# Redesigning a minibinder for the toxin RelE

The binder covers a mostly helical surface of RelE, an addiction module toxin from the Microgenomates group. Basic side chains, histidines, a tyrosine and a few aliphatic residues line this patch, and neighbouring strands add arginines at one edge.

Target sequence: MYYVAASGHIPVADFLNAAGPKIKSKALRILMHVEEYGLHAVISHIKKLSGTPIWEIRILGTDSVRILFITEIDKHVLLLHAFYKKTQKTPAKDIAVALNRLDEYRGRT

Starting binder, 80 residues: MKTVSVTITLNGKTYTVAREVSKADVATDEGVDYVFADLSLDLVDKVEASGVSKDDMYKAFGLILAARPDFDKQVEEVRQ

Every structure and outcome here is predicted, and none comes from a binding measurement.

In the starting model, the binder's second helix runs from target Arg58 and Arg66, past Lys26 and Arg29, to His33 and Tyr37. Its third helix covers the target from Glu36 to Ile43. Each mutant is made from the best design so far and compared with it, and its changes are carried forward only if it does better.

## Mutant 1

Is Asp38Glu/Leu41Asp/Asp45Asn likely to hurt the interaction with the target?

Result: Yes, it likely hurts it badly. Binder Leu41, in the second helix, lies against target Arg29, Ile30 and His45, whereas aspartate reaches only His45. Binder positions 38, 42 and 45 also lose their salt bridges to target Lys26 and Arg29. Putting a charge in a packed site is probably costly, though the three changes cannot be separated.

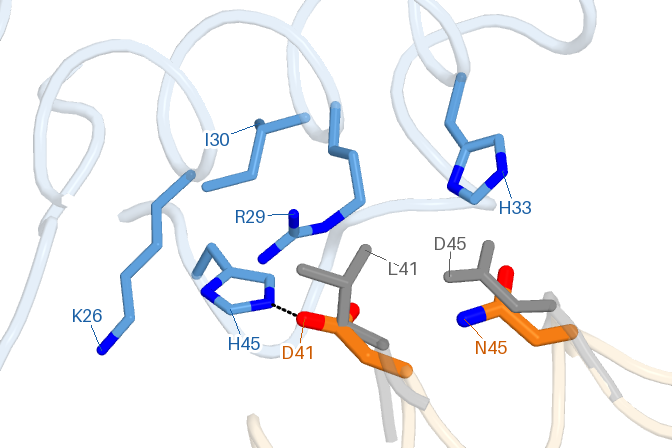
Leu41Asp and Asp45Asn near target Arg29, Ile30, His33 and His45, with old side chains gray, new ones orange and target residues blue. Dashes in these pictures mark polar contacts in a single prediction; the text follows the consensus of the predictions, so the two can differ.

## Mutant 2

Does Val44Ser/Gly62Asp compromise binding?

Result: It doesn't; it is predicted to strengthen it. In the binder's third helix, Asp62 forms a hydrogen bond to target His40, where glycine had no lasting contact. In the second helix, Ser44 only grazes target His33, on which valine rested. The new bond is a plausible source of the gain, but neither change is tested alone. Both are carried forward.

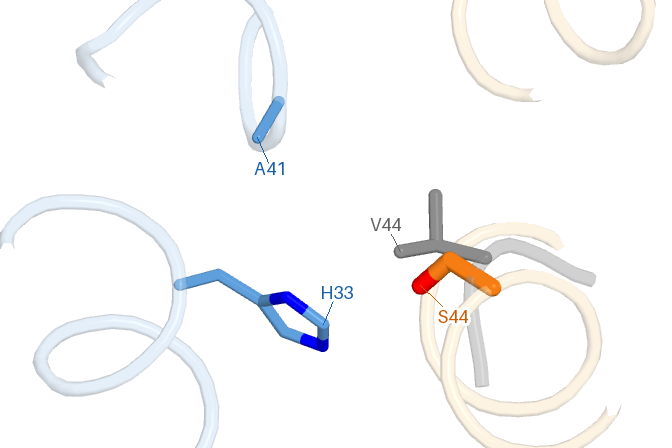
Val44Ser beside target His33 and Ala41.

## Mutant 3

Would you expect Tyr34Phe/Tyr58Glu to destabilise the binder–target complex?

Result: Yes, the complex is likely much less stable. Without its hydroxyl, binder residue 34 loses a hydrogen bond to target Arg66, and it also leaves Arg58, keeping only Leu60. Binder Glu58 gives up the tyrosine's packing and backbone hydrogen bond with target Tyr37. It bonds to target His40 instead, but binder Asp62 loses that partner, so there seems to be little compensation.

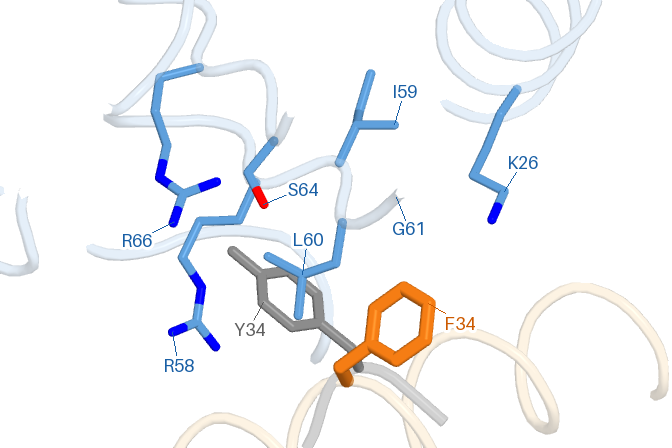
Tyr34Phe among target Arg58, Leu60 and Arg66.

## Mutant 4

Could you tell me whether Leu41Phe/Ser44Lys/Glu48Lys is likely to hurt the interaction?

Result: Yes, it likely does considerable harm. Binder Phe41 touches more of the target than leucine did, Lys44 bonds to the backbone of target Ala41, and Lys48 pairs with target Glu36. However, binder Ala37 loses its backbone hydrogen bond to target His45, and binder Asp38 its salt bridge to target Lys26. The bulkier side chains may keep the second helix from seating closely.

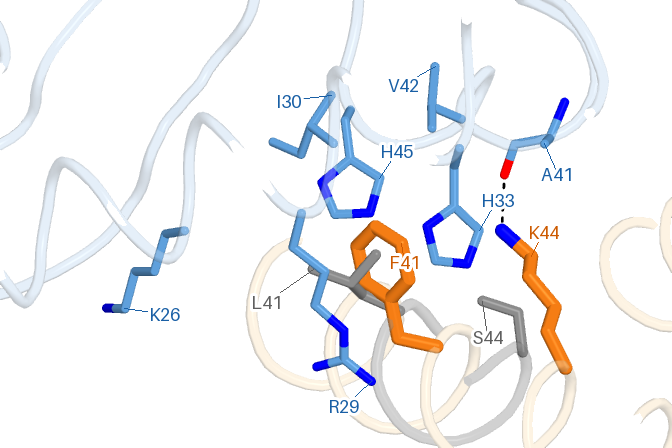
Leu41Phe and Ser44Lys with target Arg29, Ile30, His33, Ala41 and His45.

## Mutant 5

Is binding compromised by Asp42Glu/Ser44Ala/Asp62Ser?

Result: Yes, predicted binding is severely compromised. Binder Ser62 does not keep the hydrogen bond to target His40, and Glu42 drops the salt bridge to target Arg29, which pairs with binder Glu48 instead. Binder Ala44, like serine, only brushes target His33. Together with mutant 2, this suggests that the His40 bond matters, without isolating it.

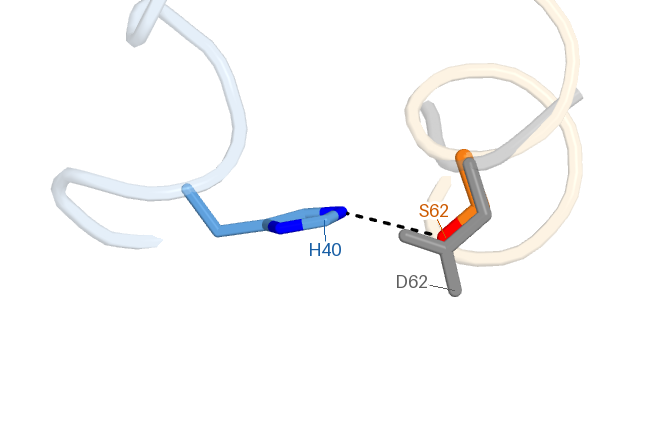
Asp62Ser opposite target His40.

## Mutant 6

Would Glu30Met/Phe61Leu be expected to destabilise the complex?

Result: Yes, it is likely to be greatly destabilised. Binder Glu30 had formed a salt bridge with target Arg66, and Phe61 had rested on target Tyr37 and Ala41. The changes remove a charge from one helix and an aromatic ring from the other. The mutant cannot be placed reliably on the target, so its contacts offer no explanation.

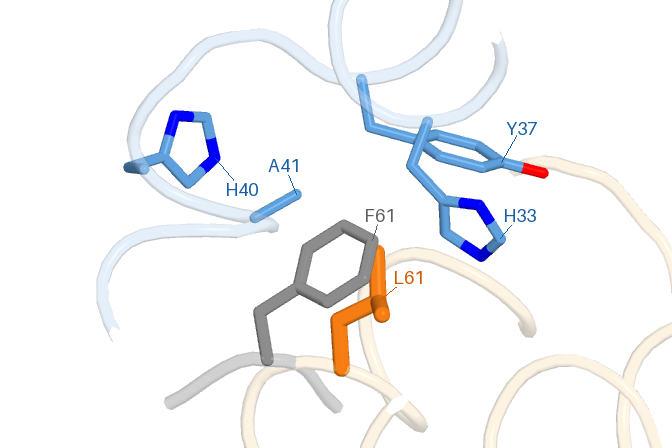
Phe61Leu near target His33, Tyr37, His40 and Ala41.

## Mutant 7

Is Val6Ile likely to hurt the interaction?

Result: No, the interaction probably stays about the same. Position 6 lies in the binder's first strand, and neither side chain makes lasting contact with the target. An extra methyl group away from the interface appears to matter little, and valine stays.

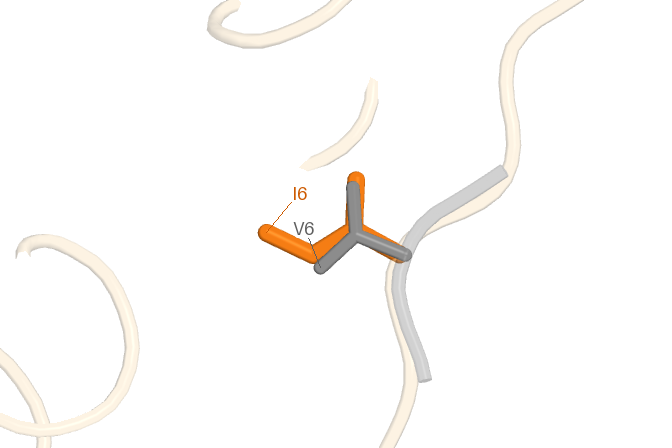
Val6Ile, with no target residue near enough to be drawn.

## Mutant 8

Can you tell me if Asp45Phe/Glu48Lys compromises binding?

Result: No, predicted binding is intact and about unchanged. Binder residue 45 exchanges a salt bridge to target Arg29 and a hydrogen bond to His33 for ring packing against both. Binder Lys48 keeps a hydrogen bond to target Tyr37 and takes over the salt bridge to target Glu36 from binder Lys54. These exchanges seem to balance, and the pair is not adopted here.

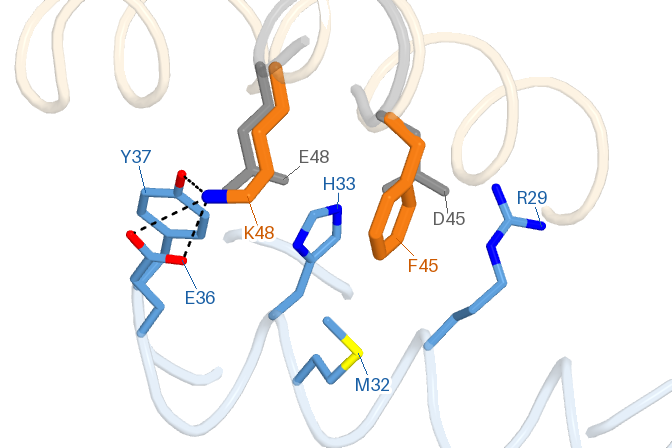
Asp45Phe and Glu48Lys facing target Arg29, His33, Glu36 and Tyr37.

## Mutant 9

Would you expect Asp42Ser to destabilise the complex?

Result: No, the complex is likely stabilised. This second-helix position loses its salt bridge to target Arg29 and gains nothing directly. Farther along, binder Glu30 settles against target Lys85 and Gln88, and binder Tyr34 against target Ser64. With binder Asp45 already serving Arg29, a second acid may be dispensable, though the local contacts do not explain the improvement. Ser42 is carried forward.

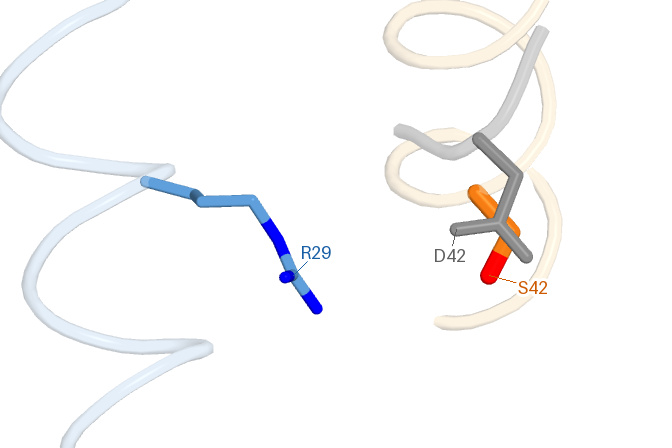
Asp42Ser next to target Arg29.

## Mutant 10

Is the interaction likely to suffer from Phe36Ile/Leu41Arg/Leu65Val?

Result: Yes, it likely suffers greatly, and no dependable binding arrangement emerges. All three original side chains made nonpolar contacts: binder Phe36 with target Ser44, Leu65 with target Ile43, and Leu41 with target Lys26, Arg29, Ile30 and His45. An arginine among those basic residues is a reasonable suspect, although β-branched isoleucine and valine also tend to suit helices poorly.

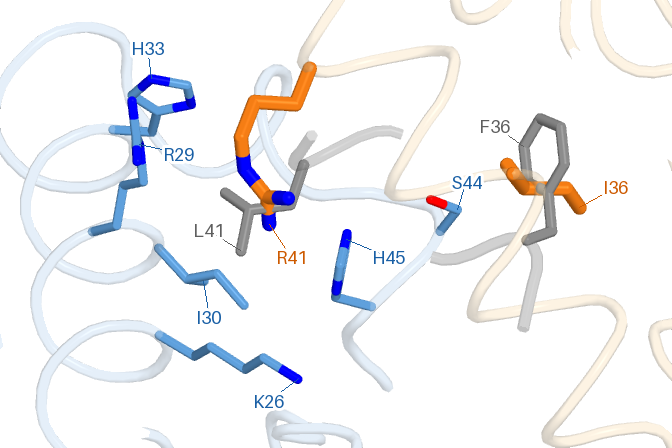
Leu41Arg and Phe36Ile with target Lys26, Arg29, Ile30, Ser44 and His45.

## Mutant 11

Does Leu41Ile/Phe61Met compromise binding?

Result: Yes, modelled binding is heavily compromised. Both changes preserve hydrophobic character, yet the binder's position becomes uncertain. Isoleucine branches closer to the backbone than leucine and may fit poorly by target Ile30 and His45, while methionine offers target Tyr37 no ring. Shape may therefore count here, though either change could be responsible.

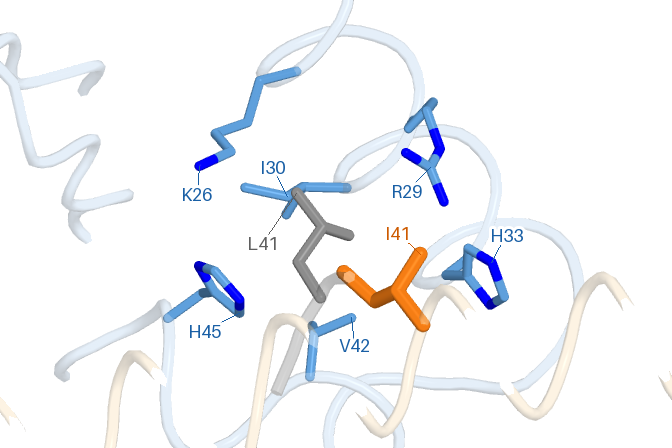
Leu41Ile among target Lys26, Arg29, Ile30 and His45.

## Mutant 12

Would you expect Asp45Phe on its own to destabilise the complex?

Result: Yes, the complex is likely far less stable. The binder's new ring lies on target Arg29 and His33, replacing a salt bridge and a hydrogen bond. Binder Glu30 also slips off target Lys85 and Gln88, and binder Tyr34 off target Ile59. Mutant 8 tolerates this ring with Asp42 and Lys48 in the binder, so its value appears to depend on its neighbours.

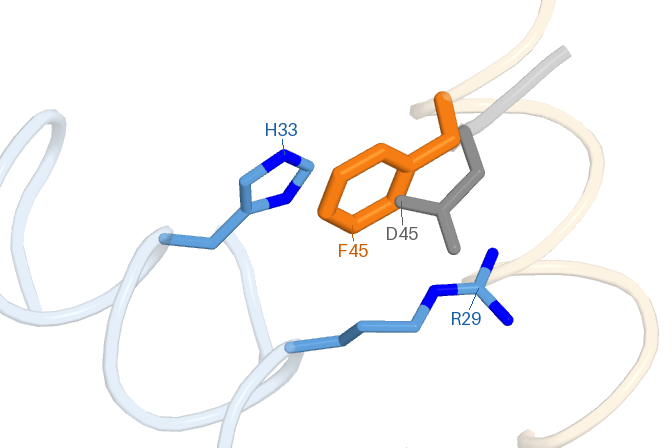
Asp45Phe against target Arg29 and His33.

## Mutant 13

Is Tyr34Trp/Phe36Ser/Met57Ala likely to hurt the interaction?

Result: Yes, it likely hurts it a great deal. Binder Tyr34 had nestled among target Arg58, Ile59, Leu60, Ser64 and Lys85 while bonding to Arg66, and tryptophan may not fit there. The other changes shorten side chains that touched target Ser44 and Tyr37. Without a trustworthy model of the mutant complex, these explanations remain tentative.

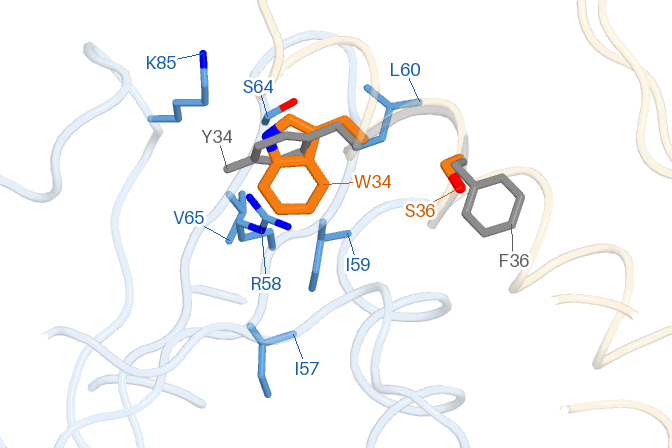
Tyr34Trp and Phe36Ser, laid onto the earlier design's pose, near target Arg58, Leu60, Ser64 and Lys85.

## Mutant 14

Is binding compromised by Glu30Lys/Phe36Leu/Glu48Gln?

Result: Yes, binding is predicted to be much weaker. Binder Glu30 had paired with target Arg66 and Lys85, which would probably repel a lysine. Binder Phe36 had touched target Ser44, and Glu48 had bonded to target His33 and Tyr37. The mutant's placement is too uncertain to show which contacts survive.

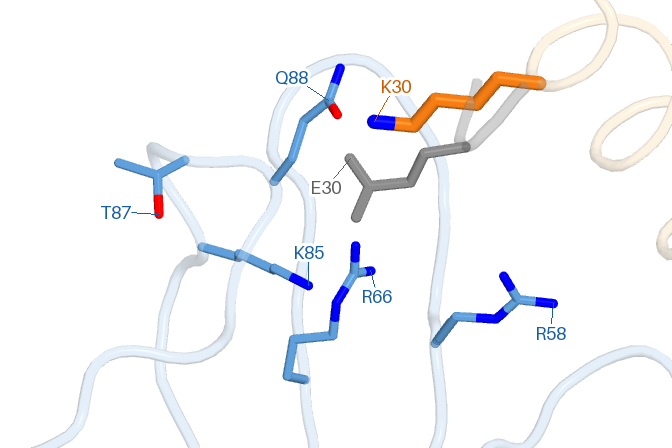
Glu30Lys near target Arg58, Arg66, Lys85 and Gln88.

## Mutant 15

Would Tyr34Asp/Asp45Phe/Glu48Lys be expected to destabilise the complex?

Result: No, the complex is likely stabilised. Binder Asp34 replaces the tyrosine's broad packing with a salt bridge to target Arg58. Binder Phe45 spreads over target Arg29, Met32 and His33, and binder Ser44 and Phe61 close in on that histidine too. Binder Lys48 pairs with target Glu36 and bonds to Tyr37.

Since Asp45Phe alone fares badly in the same background, the accompanying changes make the difference, perhaps by anchoring the helix with a charge pair on either side of the ring. All three are carried forward.

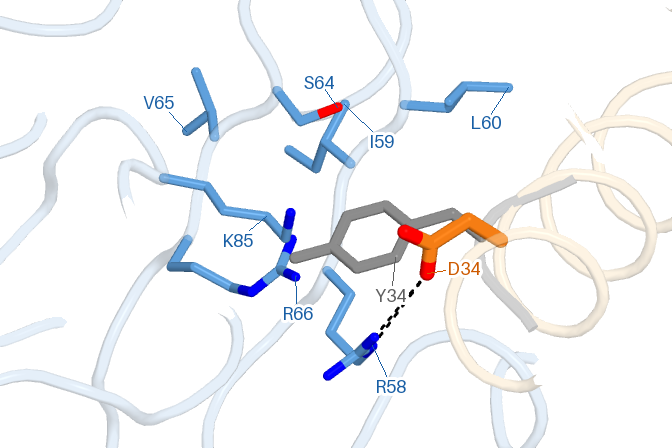
Tyr34Asp beside target Arg58, Leu60, Arg66 and Lys85.

## Mutant 16

Could you tell me whether Tyr58Arg/Phe61Leu is likely to hurt the interaction?

Result: No, it probably stays much the same. Binder Arg58 still leans on target Tyr37, although it sits near the like charge of target Lys75. Binder Leu61 keeps target Tyr37 and Ala41 but leaves His33. Covering Tyr37 seems to be enough in this background, even without aromatic rings. Neither change is kept.

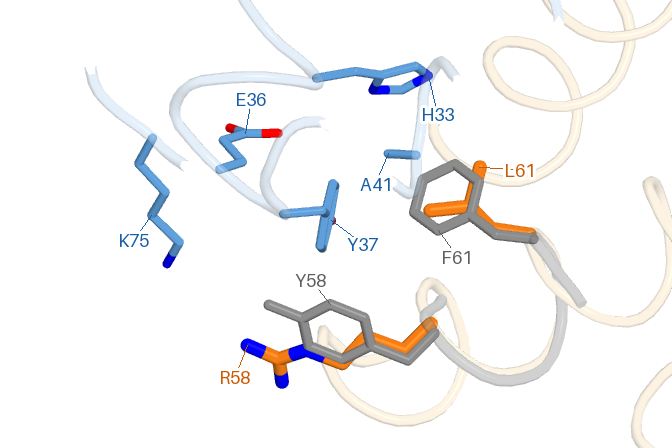
Phe61Leu and Tyr58Arg around target His33, Tyr37, Ala41 and Lys75.

## Mutant 17

Does Glu30Leu/Phe45Asp compromise binding?

Result: Yes, computed binding falls sharply. Binder Asp45 regains its polar bonds to target Arg29 and His33, but binder Ser44 and Phe61 stop packing around that histidine, and Lys48 loses its bond to target Tyr37. Binder Leu30 touches target Arg58 and Gln88 but brings no negative charge to that basic edge. Either change could contribute.

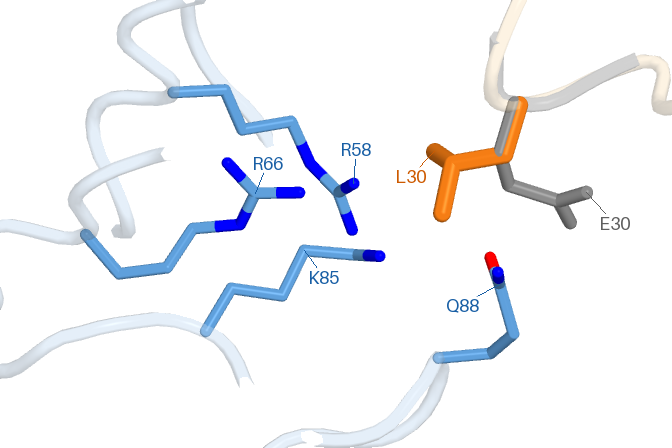
Glu30Leu with target Arg58, Arg66, Lys85 and Gln88.

## Mutant 18

Would you expect Ala37Phe/Ser44Asp/Lys54Thr to destabilise the complex?

Result: Yes, it is likely to be strongly destabilised. The binder shifts on the target. Its Ala37 had sat close enough to target His45 for a backbone hydrogen bond, which disappears as Phe37 reaches toward target Arg58. Binder Asp44 bonds to His45 instead, while Thr54 lets go of target Glu36 and Asp62 loses its bond to target His40. Crowding at position 37 is one plausible cause.

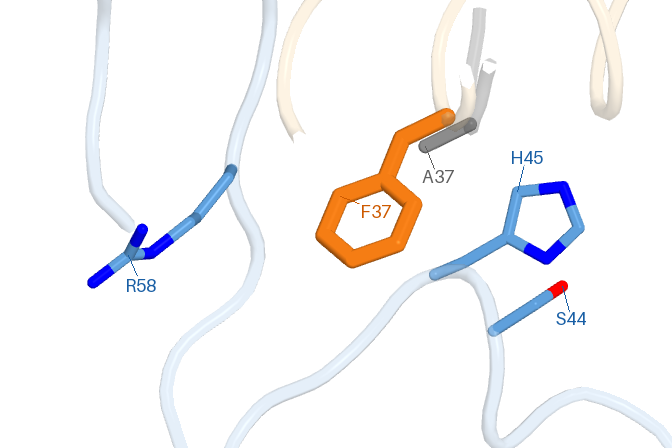
Ala37Phe beside target Ser44, His45 and Arg58.

## Mutant 19

Is Phe45Gly/Leu65Ala likely to hurt the interaction?

Result: Yes, it likely hurts it. Binder Gly45 loses the ring's contacts with target Arg29, Met32 and His33, and binder Ala65 falls short of target Ile43. A new salt bridge between binder Asp33 and target Arg58 apparently does not make up for the lost packing, and glycine may also loosen the helix.

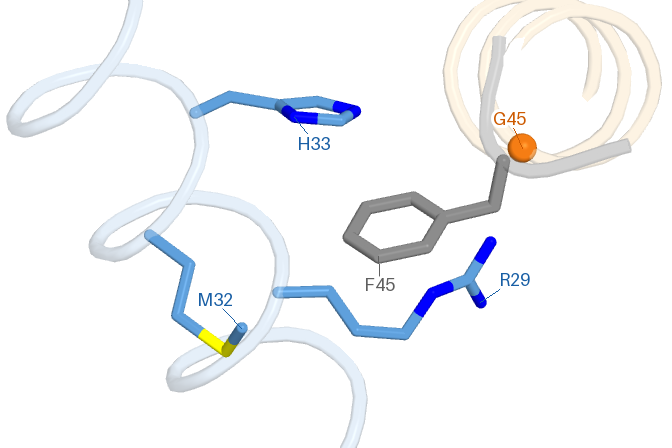
Phe45Gly opposite target Arg29, Met32 and His33.

## Which design comes out best?

Mutant 15 is the best overall, carrying Tyr34Asp/Asp42Ser/Val44Ser/Asp45Phe/Glu48Lys/Gly62Asp. It is predicted to bind far better than the starting design, and its interface is modelled with confidence.

Final binder: MKTVSVTITLNGKTYTVAREVSKADVATDEGVDDVFADLSLSLSFKVKASGVSKDDMYKAFDLILAARPDFDKQVEEVRQ

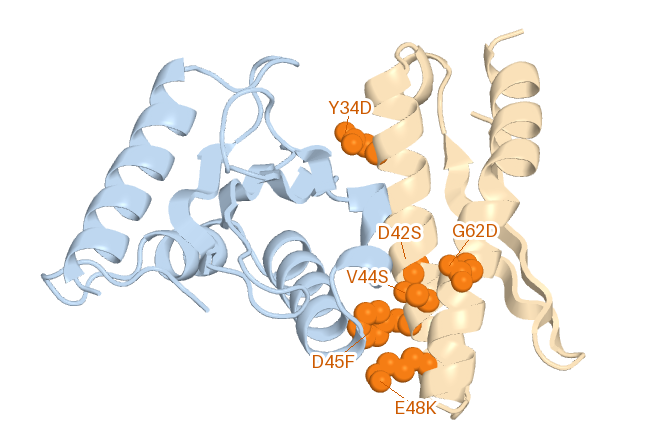
The whole final complex, with the target pale blue, the binder pale orange and side chains that differ from the start as orange spheres.

## What does this target want from a binder?

The predictions favor a closely seated second helix, with a small Ala37 against target Ser44 and His45, and Leu41 among target Lys26, Arg29, Ile30 and His45. Every mutant that replaces either residue fares far worse, though each carries other changes too.

Around this centre, they favor complementary charges: binder Asp34 for target Arg58, Asp38 for target Lys26, and Lys48 for target Glu36. Binder Phe45 suits the patch around target His33 when accompanied by Asp34 and Lys48, but is harmful when introduced alone. Serine is preferred to aspartate at binder position 42, despite the lost salt bridge, and another serine at 44 can bond to target His33.

On the third helix, the favored design covers target Tyr37 with Met57, Tyr58 and Phe61, although arginine and leucine together can stand in for the last two. It also offers Asp62 to target His40 and Leu65 to target Ile43.

The predictions argue against bulk at binder position 37, a charge or a different shape at 41, and trimming 45 and 65 together. More tentatively, since those changes never come alone, they also discourage removing the acids at 30 and 62.